User: A histidine sits within the site on my target, an HTH tetR-type domain-containing protein. How does my minibinder meet it?

Target: MRYSQDHKAQTHQRIIKEASVRFRRDGIGATGLQPLMKALGLTHGGFYSHFKSKDELVEKALQAAGEEVDVRCAELFAQEHPLEAFIDAYLSEWHQTSPDQGCPLPTMSSELGQRGQPSPSSDVILDSRLKQVETALGGPNAADQSIIVMSTLVGALMLSRSVESAELARRILDITRDFLKQQAD

Starting binder: DPARILLRIIIALDEAFEDILETYGYSEEEAEELTDLHDEFIGRFFDAFVEEYGIDPDEYEFTEENV

Co-folded model of the target and the binder:
């Protein structure tokens, strides 16, 4: 079937969006191109009419996940107490249980790092958060403190998702949130 | 229709590849590596075929319904 430029562009974005969800939910390696395309009513060959490789799709999906999170973070950092709002959202029950719609750093970026394939998109995503956290912290040590805050948030989220004990997971989130909010004071 | 032929060939190659993986019982790591190689071959085949037969991939939607 032949299709217009708008339809092809819409299909292209549908593939990126579905990939972004699946890569964050299931992992990059565990997400095959054929099942991904089939879920959209497309074929494995159809993938190559849009992308040169899975690696290209991974980069586009990481960028899309970062842009999605940027929108939510902009709203959080516009609030009256932006750092507290951001910490609460990052370590929320919703974020802990929704990796498929959350920050790509503890999921996609972590897997790429483990594979020895660091991405400039990870740099962009992290830098955006570091700048927002630094501005919200203020003071002469804010740049260094922002790195500690982000590293601690990502680490706590990853650990809370990985442990089997629901009580330990809750303690990780609660204790980390309370500690980081004390630092914001 | 060359686009339809391309689509049917790739489907057949995918089915043969899946059958081989099932037949020989590769480990998960081996199957992932072989799948990466298969995907690379399919991409190269797609590019060569559209060039040879003058298919503009920007004009076609390669759906299961077009088989």

Model: That is target His44, hydrogen-bonded by binder Asp14 from the first helix and Asp39 from the second. The binder's C-terminal loop runs along the target's N-terminus and past its Thr43. All structures and binding changes here are computed from modelled interfaces, not measured.

User: Is the F46Y mutant a gain or a loss for binding?

Model: Neither, by prediction. On the binder's second helix, Phe46 rests against target Gly45, Tyr48 and Ser49. Tyrosine keeps the last two, which may suffice, while binder Pro57 loses a backbone hydrogen bond to target Lys8. The starting sequence remains the working design.

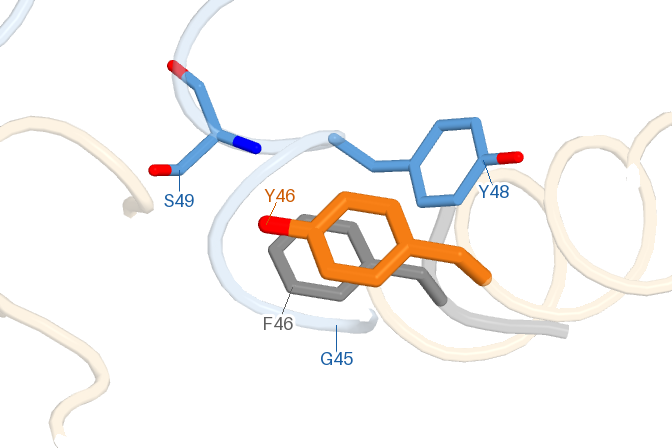
F46Y beside target Gly45, Tyr48 and Ser49, with the old side chain gray, the new one orange and target residues blue. Dashes in these pictures mark polar contacts in a single prediction; a bond that most other predictions lack is treated as absent in the text.

User: What's the binding verdict on T63S+E64Y?

Model: Favorable: stronger predicted binding. Both loop positions previously only grazed the target. Binder Ser63 now meets target Leu42, while Tyr64 lies against target Lys38, Leu42 and Thr43, hydrogen-bonds to Gln34 and pairs backbones with Gly41. Binder Ile11 also reaches Thr43, although the Pro57 bond goes. The ring's broad surface plausibly helps, but neither replacement is tested alone. This becomes the working design.

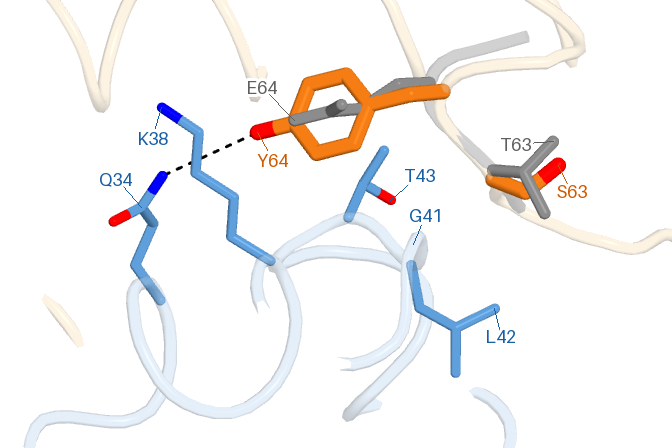
T63S+E64Y with target Gln34, Lys38, Gly41, Leu42 and Thr43.

User: I need a binder at least as good as the working design. Does E18D+F46L+E61R clear that bar?

Model: No, it is predicted to fall far short, with no reliable placement on the target. Binder Glu18 only brushed target Gln34, so likelier causes are losing the Phe46 ring and reversing the charge of loop residue Glu61, which hydrogen-bonded to target His7.

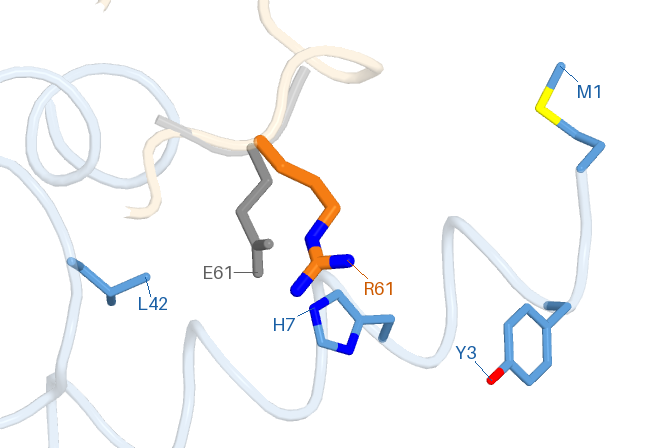
E61R with target Met1, Tyr3, His7 and Leu42.

User: Does I10T+I42T+F62I gain or lose?

Model: It loses heavily in the model, and its position is uncertain. Binder Ile10 and Ile42, one on each helix, flanked target His44, while loop residue Phe62 covered target Gly46 and Ser49. Smaller, polar threonines and a missing ring probably weaken that nonpolar cover.

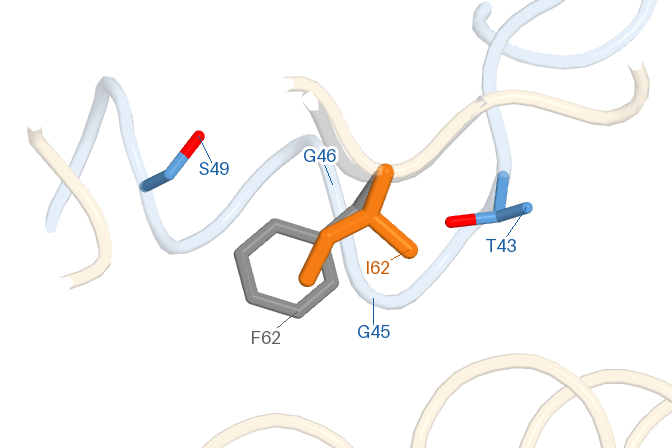
F62I with target Thr43, Gly45, Gly46 and Ser49.

User: What's the verdict on D14T+E59K?

Model: Unfavorable: much weaker predicted binding, with no dependable complex. Binder Asp14 hydrogen-bonded to target His44, and Glu59 in the loop formed a salt bridge with target Arg2. Threonine lacks the carboxylate and lysine could repel the arginine, so either may contribute.

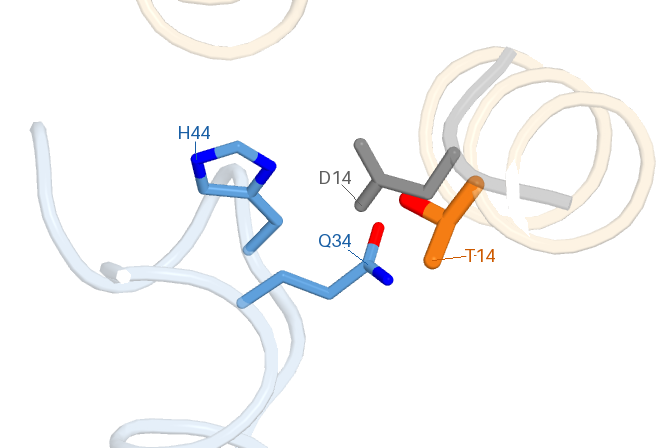
D14T with target Gln34 and His44.

User: Does I11N+D14L+N66L match the working design?

Model: No, it is predicted to be far worse, and its new contacts are unclear. Binder Ile11 leaned on target Thr43, and Asn66, near the tail's end, bonded to the backbone of target Met1. Leucine side chains can supply neither that hydrogen bond nor the one from Asp14.

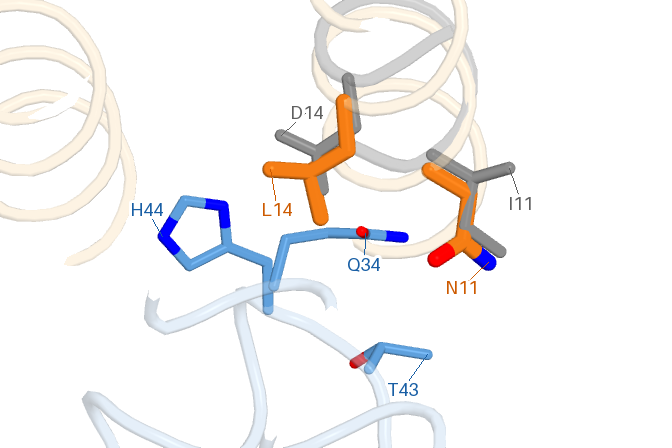
I11N+D14L laid onto the working design's pose, with target Gln34, Thr43 and His44.

User: Is D39V a gain or a loss?

Model: A large predicted loss, leaving no convincing bound arrangement. Binder Asp39 touched target Leu33 and made hydrogen bonds to His44 and, through a backbone group, Tyr48. Valine is branched and nonpolar, so this lone replacement suggests the spot needs aspartate's hydrogen bonding.

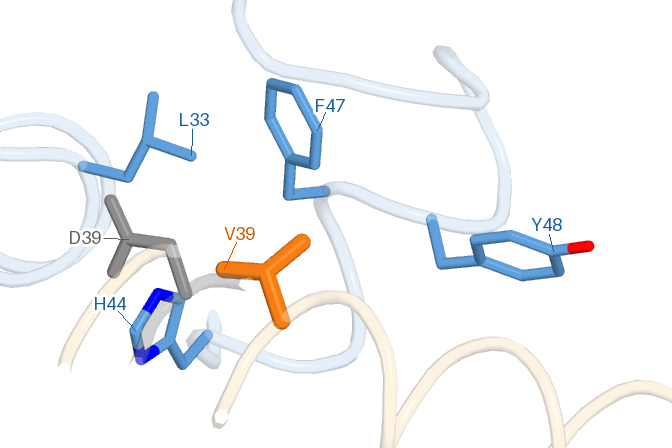
D39V with target Leu33, His44, Phe47 and Tyr48.

User: How do you judge D14Q+D58Q+Y64F?

Model: Very unfavorable for predicted binding, with no trustworthy structure. Besides altering binder Asp14, it removes the charge behind Asp58's salt bridge to target Lys8 and the Tyr64 hydroxyl available to target Gln34. Their separate costs are unknown.

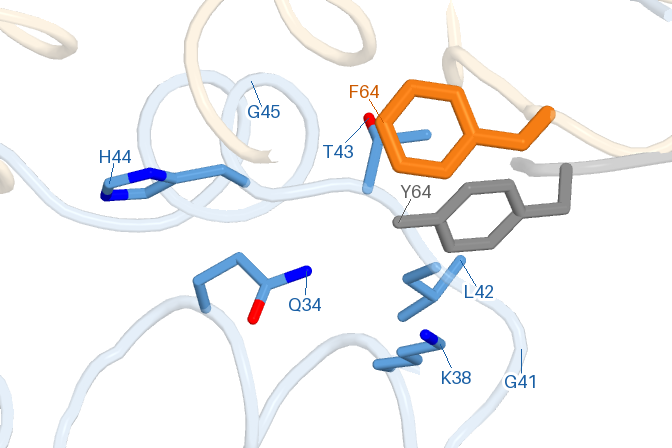
Y64F laid onto the working design's pose, near target Gln34, Lys38, Leu42 and Thr43.

User: Does Y60L+E61Y clear the bar?

Model: No, its predicted binding falls short. In the binder's loop, Tyr60 hydrogen-bonded to target Arg2, whereas leucine finds no lasting partner. Tyr61 still touches target Tyr3 but lacks glutamate's bonds to Met1 and His7. Binder Glu59 also releases Arg2 and Tyr3, suggesting this stretch loosens.

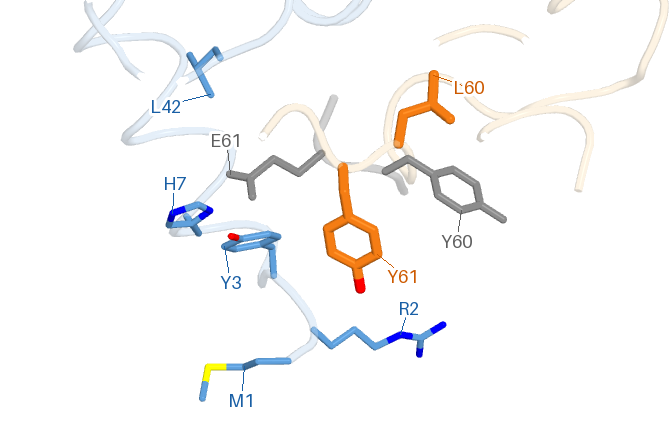
Y60L+E61Y with target Met1, Arg2, Tyr3 and His7.

User: Would E18V+H38I+F46K be a gain or a loss?

Model: A steep computed loss, and the binder cannot be placed with confidence. Its helical residues Glu18 and His38 only skimmed target Gln34 and His44. Suspicion therefore falls on a charged lysine replacing the well-packed Phe46, though that replacement is not isolated.

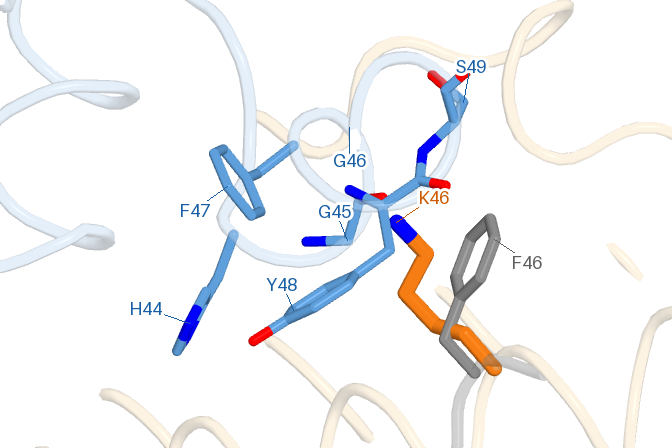
F46K laid onto the working design's pose, near target Gly45, Tyr48 and Ser49.

User: What's the binding verdict on Y60W+F62V?

Model: Unfavorable: weaker in the model. Binder Trp60 touches target Met1 and Arg2 and gains a backbone bond with Tyr3, but loses the Arg2 hydrogen bond. Val62 keeps the backbone bonds to target Thr43 yet no longer reaches Ser49. Contacts also come and go elsewhere, so the smaller side chain is only one possible cause.

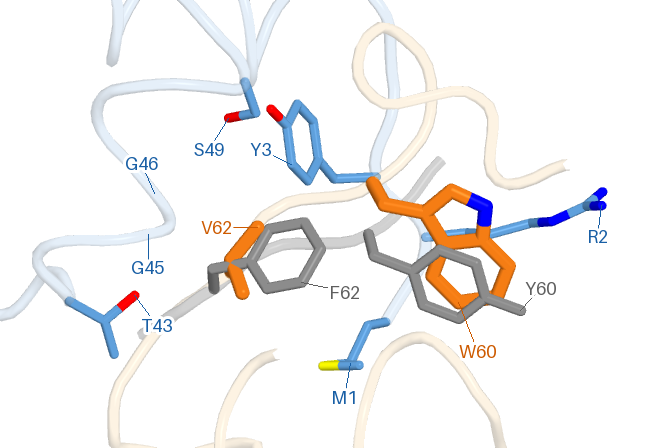
Y60W+F62V with target Met1, Arg2, Tyr3, Thr43 and Ser49.

User: Is D14S+E18K+N66D at least as good as the working design?

Model: No, it is predicted to lag far behind, without a clear binding position. Serine may be too short to replace binder Asp14 at target His44. The mutant also reverses a charge near target Gln34 and adds one near target Met1.

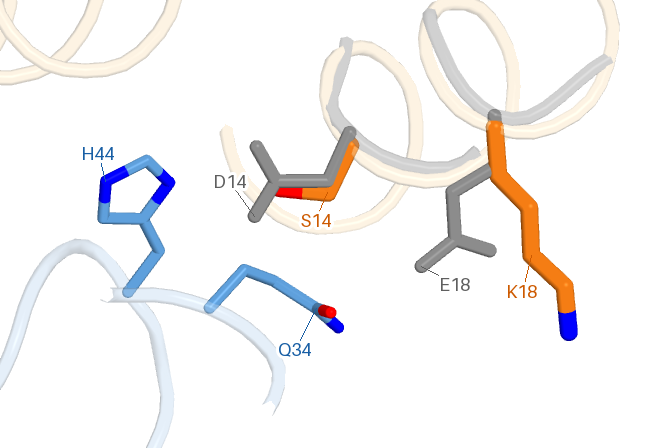
D14S+E18K laid onto the working design's pose, with target Gln34 and His44.

User: Is Y24F+E28R+A31R a gain or a loss?

Model: A predicted gain, and all three replacements join the working design. Binder position 24 is on the first helix, with 28 and 31 on the second. None holds a stable target contact before or after, so the contacts do not explain this result.

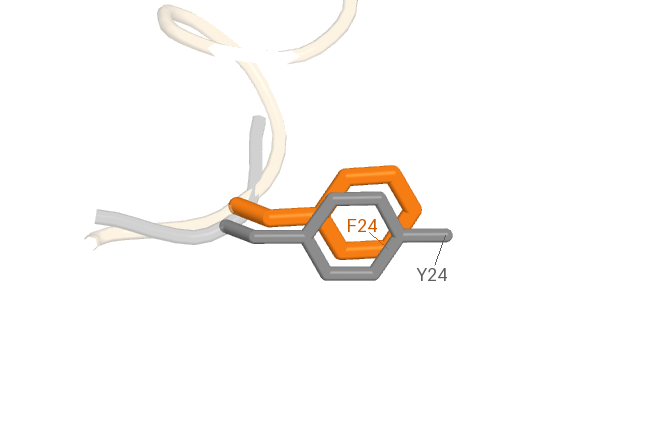
Y24F, with no target residue close enough to draw.

User: And the verdict on E32D?

Model: Unfavorable: weaker predicted binding. On the binder's second helix, both glutamate and aspartate rest against target Gly29. The charge is unchanged, so shorter reach may matter, but the contacts show no clear cause.

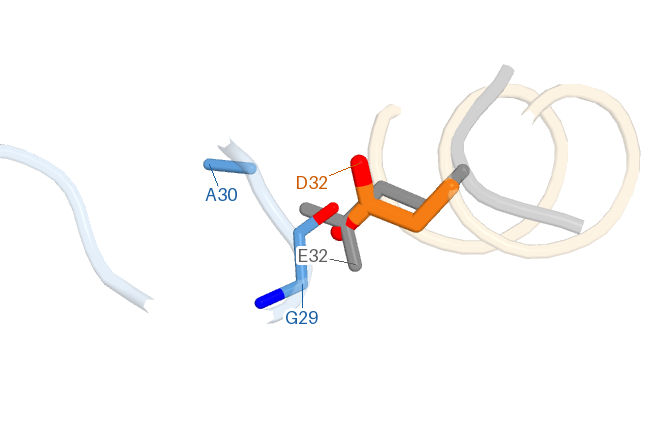
E32D with target Gly29 and Ala30.

User: Does E61F+F62N+Y64L meet the bar?

Model: No, it misses widely in the model, with no settled arrangement. The binder's loop gives up Glu61, which bonded to target His7, and the rings lying on target Gly46 and Ser49 and on Lys38 and Leu42. A new ring at 61 apparently cannot compensate.

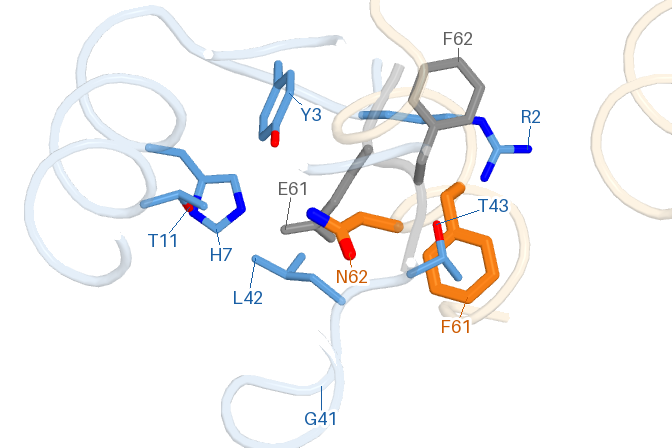
E61F+F62N laid onto the working design's pose, near target Tyr3, His7, Leu42 and Thr43.

User: Does binding gain or lose with D14A+H38Y?

Model: It is predicted to lose greatly. Binder Ala14 still touches target Gln34 but leaves His44. Tyr38 now meets that histidine, and binder Glu18 gains bonds to target Gln34 and Lys38, yet binder Phe46 and Phe62 both leave target Ser49. The added contacts seem a poor exchange for those lost.

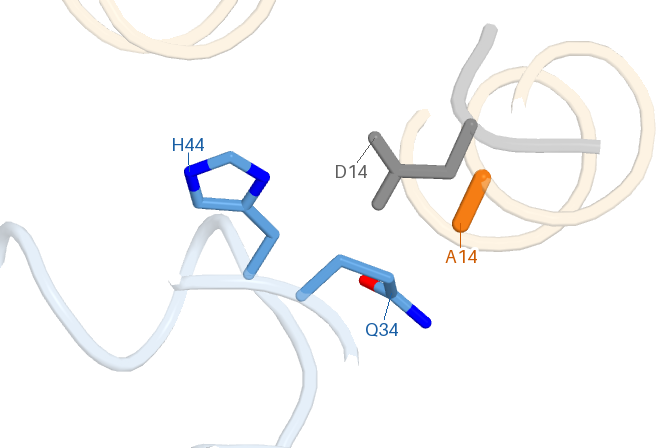
D14A with target Gln34 and His44.

User: What's the verdict on L7N?

Model: Favorable: much stronger predicted binding. On the binder's first helix, Leu7 simply rested against target Thr43. Asparagine keeps that contact and adds a hydrogen bond, probably suiting the polar threonine better. Binder Asp39 packs less against target His44 but retains its hydrogen bond. This becomes the working design.

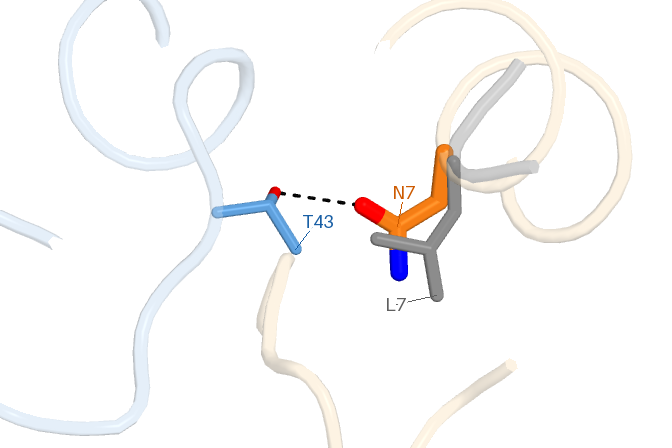
L7N with target Thr43.

User: Does D56N clear the bar?

Model: Yes, it roughly matches it in predicted binding. Neither residue at this binder loop position steadily engages the target, which may be why removing the charge matters little. The working design keeps Asp56.

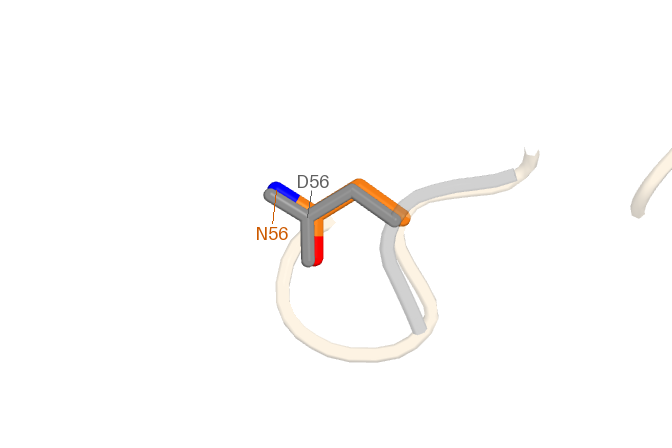
D56N, with no target residue close enough to draw.

User: Which design is best overall, and what does this target want?

Model: The best is L7N+Y24F+E28R+A31R+T63S+E64Y, with a confidently modelled interface and far better predicted binding than the start.

Its sequence: DPARILNRIIIALDEAFEDILETFGYSREEREELTDLHDEFIGRFFDAFVEEYGIDPDEYEFSYENV

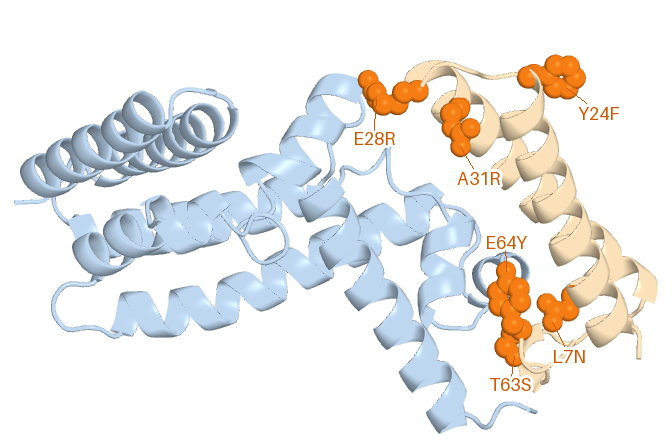
The whole final complex, with the target pale blue, the binder pale orange and side chains that differ from the start as orange spheres.

The predictions favor hydrogen-bonding partners for target Thr43 and His44: asparagine at binder position 7 and aspartates at 14 and 39. Single replacements support Asn7 and Asp39. Every mutant lacking Asp14 fares far worse, though each carries other changes.

Around that polar center, they favor nonpolar cover from binder Ile10, Ile11 and Ile42, with aromatic rings at 46, 62 and 64. Phenylalanine or tyrosine serves at 46, while Phe62 and Tyr64 combine packing with backbone bonds to target Thr43 and Gly41. Acidic Asp58 and Glu61 suit target Lys8 and His7, and glutamate outperforms aspartate at binder position 32.

They argue against removing the carboxylates beside target His44, trading the rings for smaller or charged side chains, and putting positive charges at binder positions 59 and 61, although much of that evidence comes from combined replacements.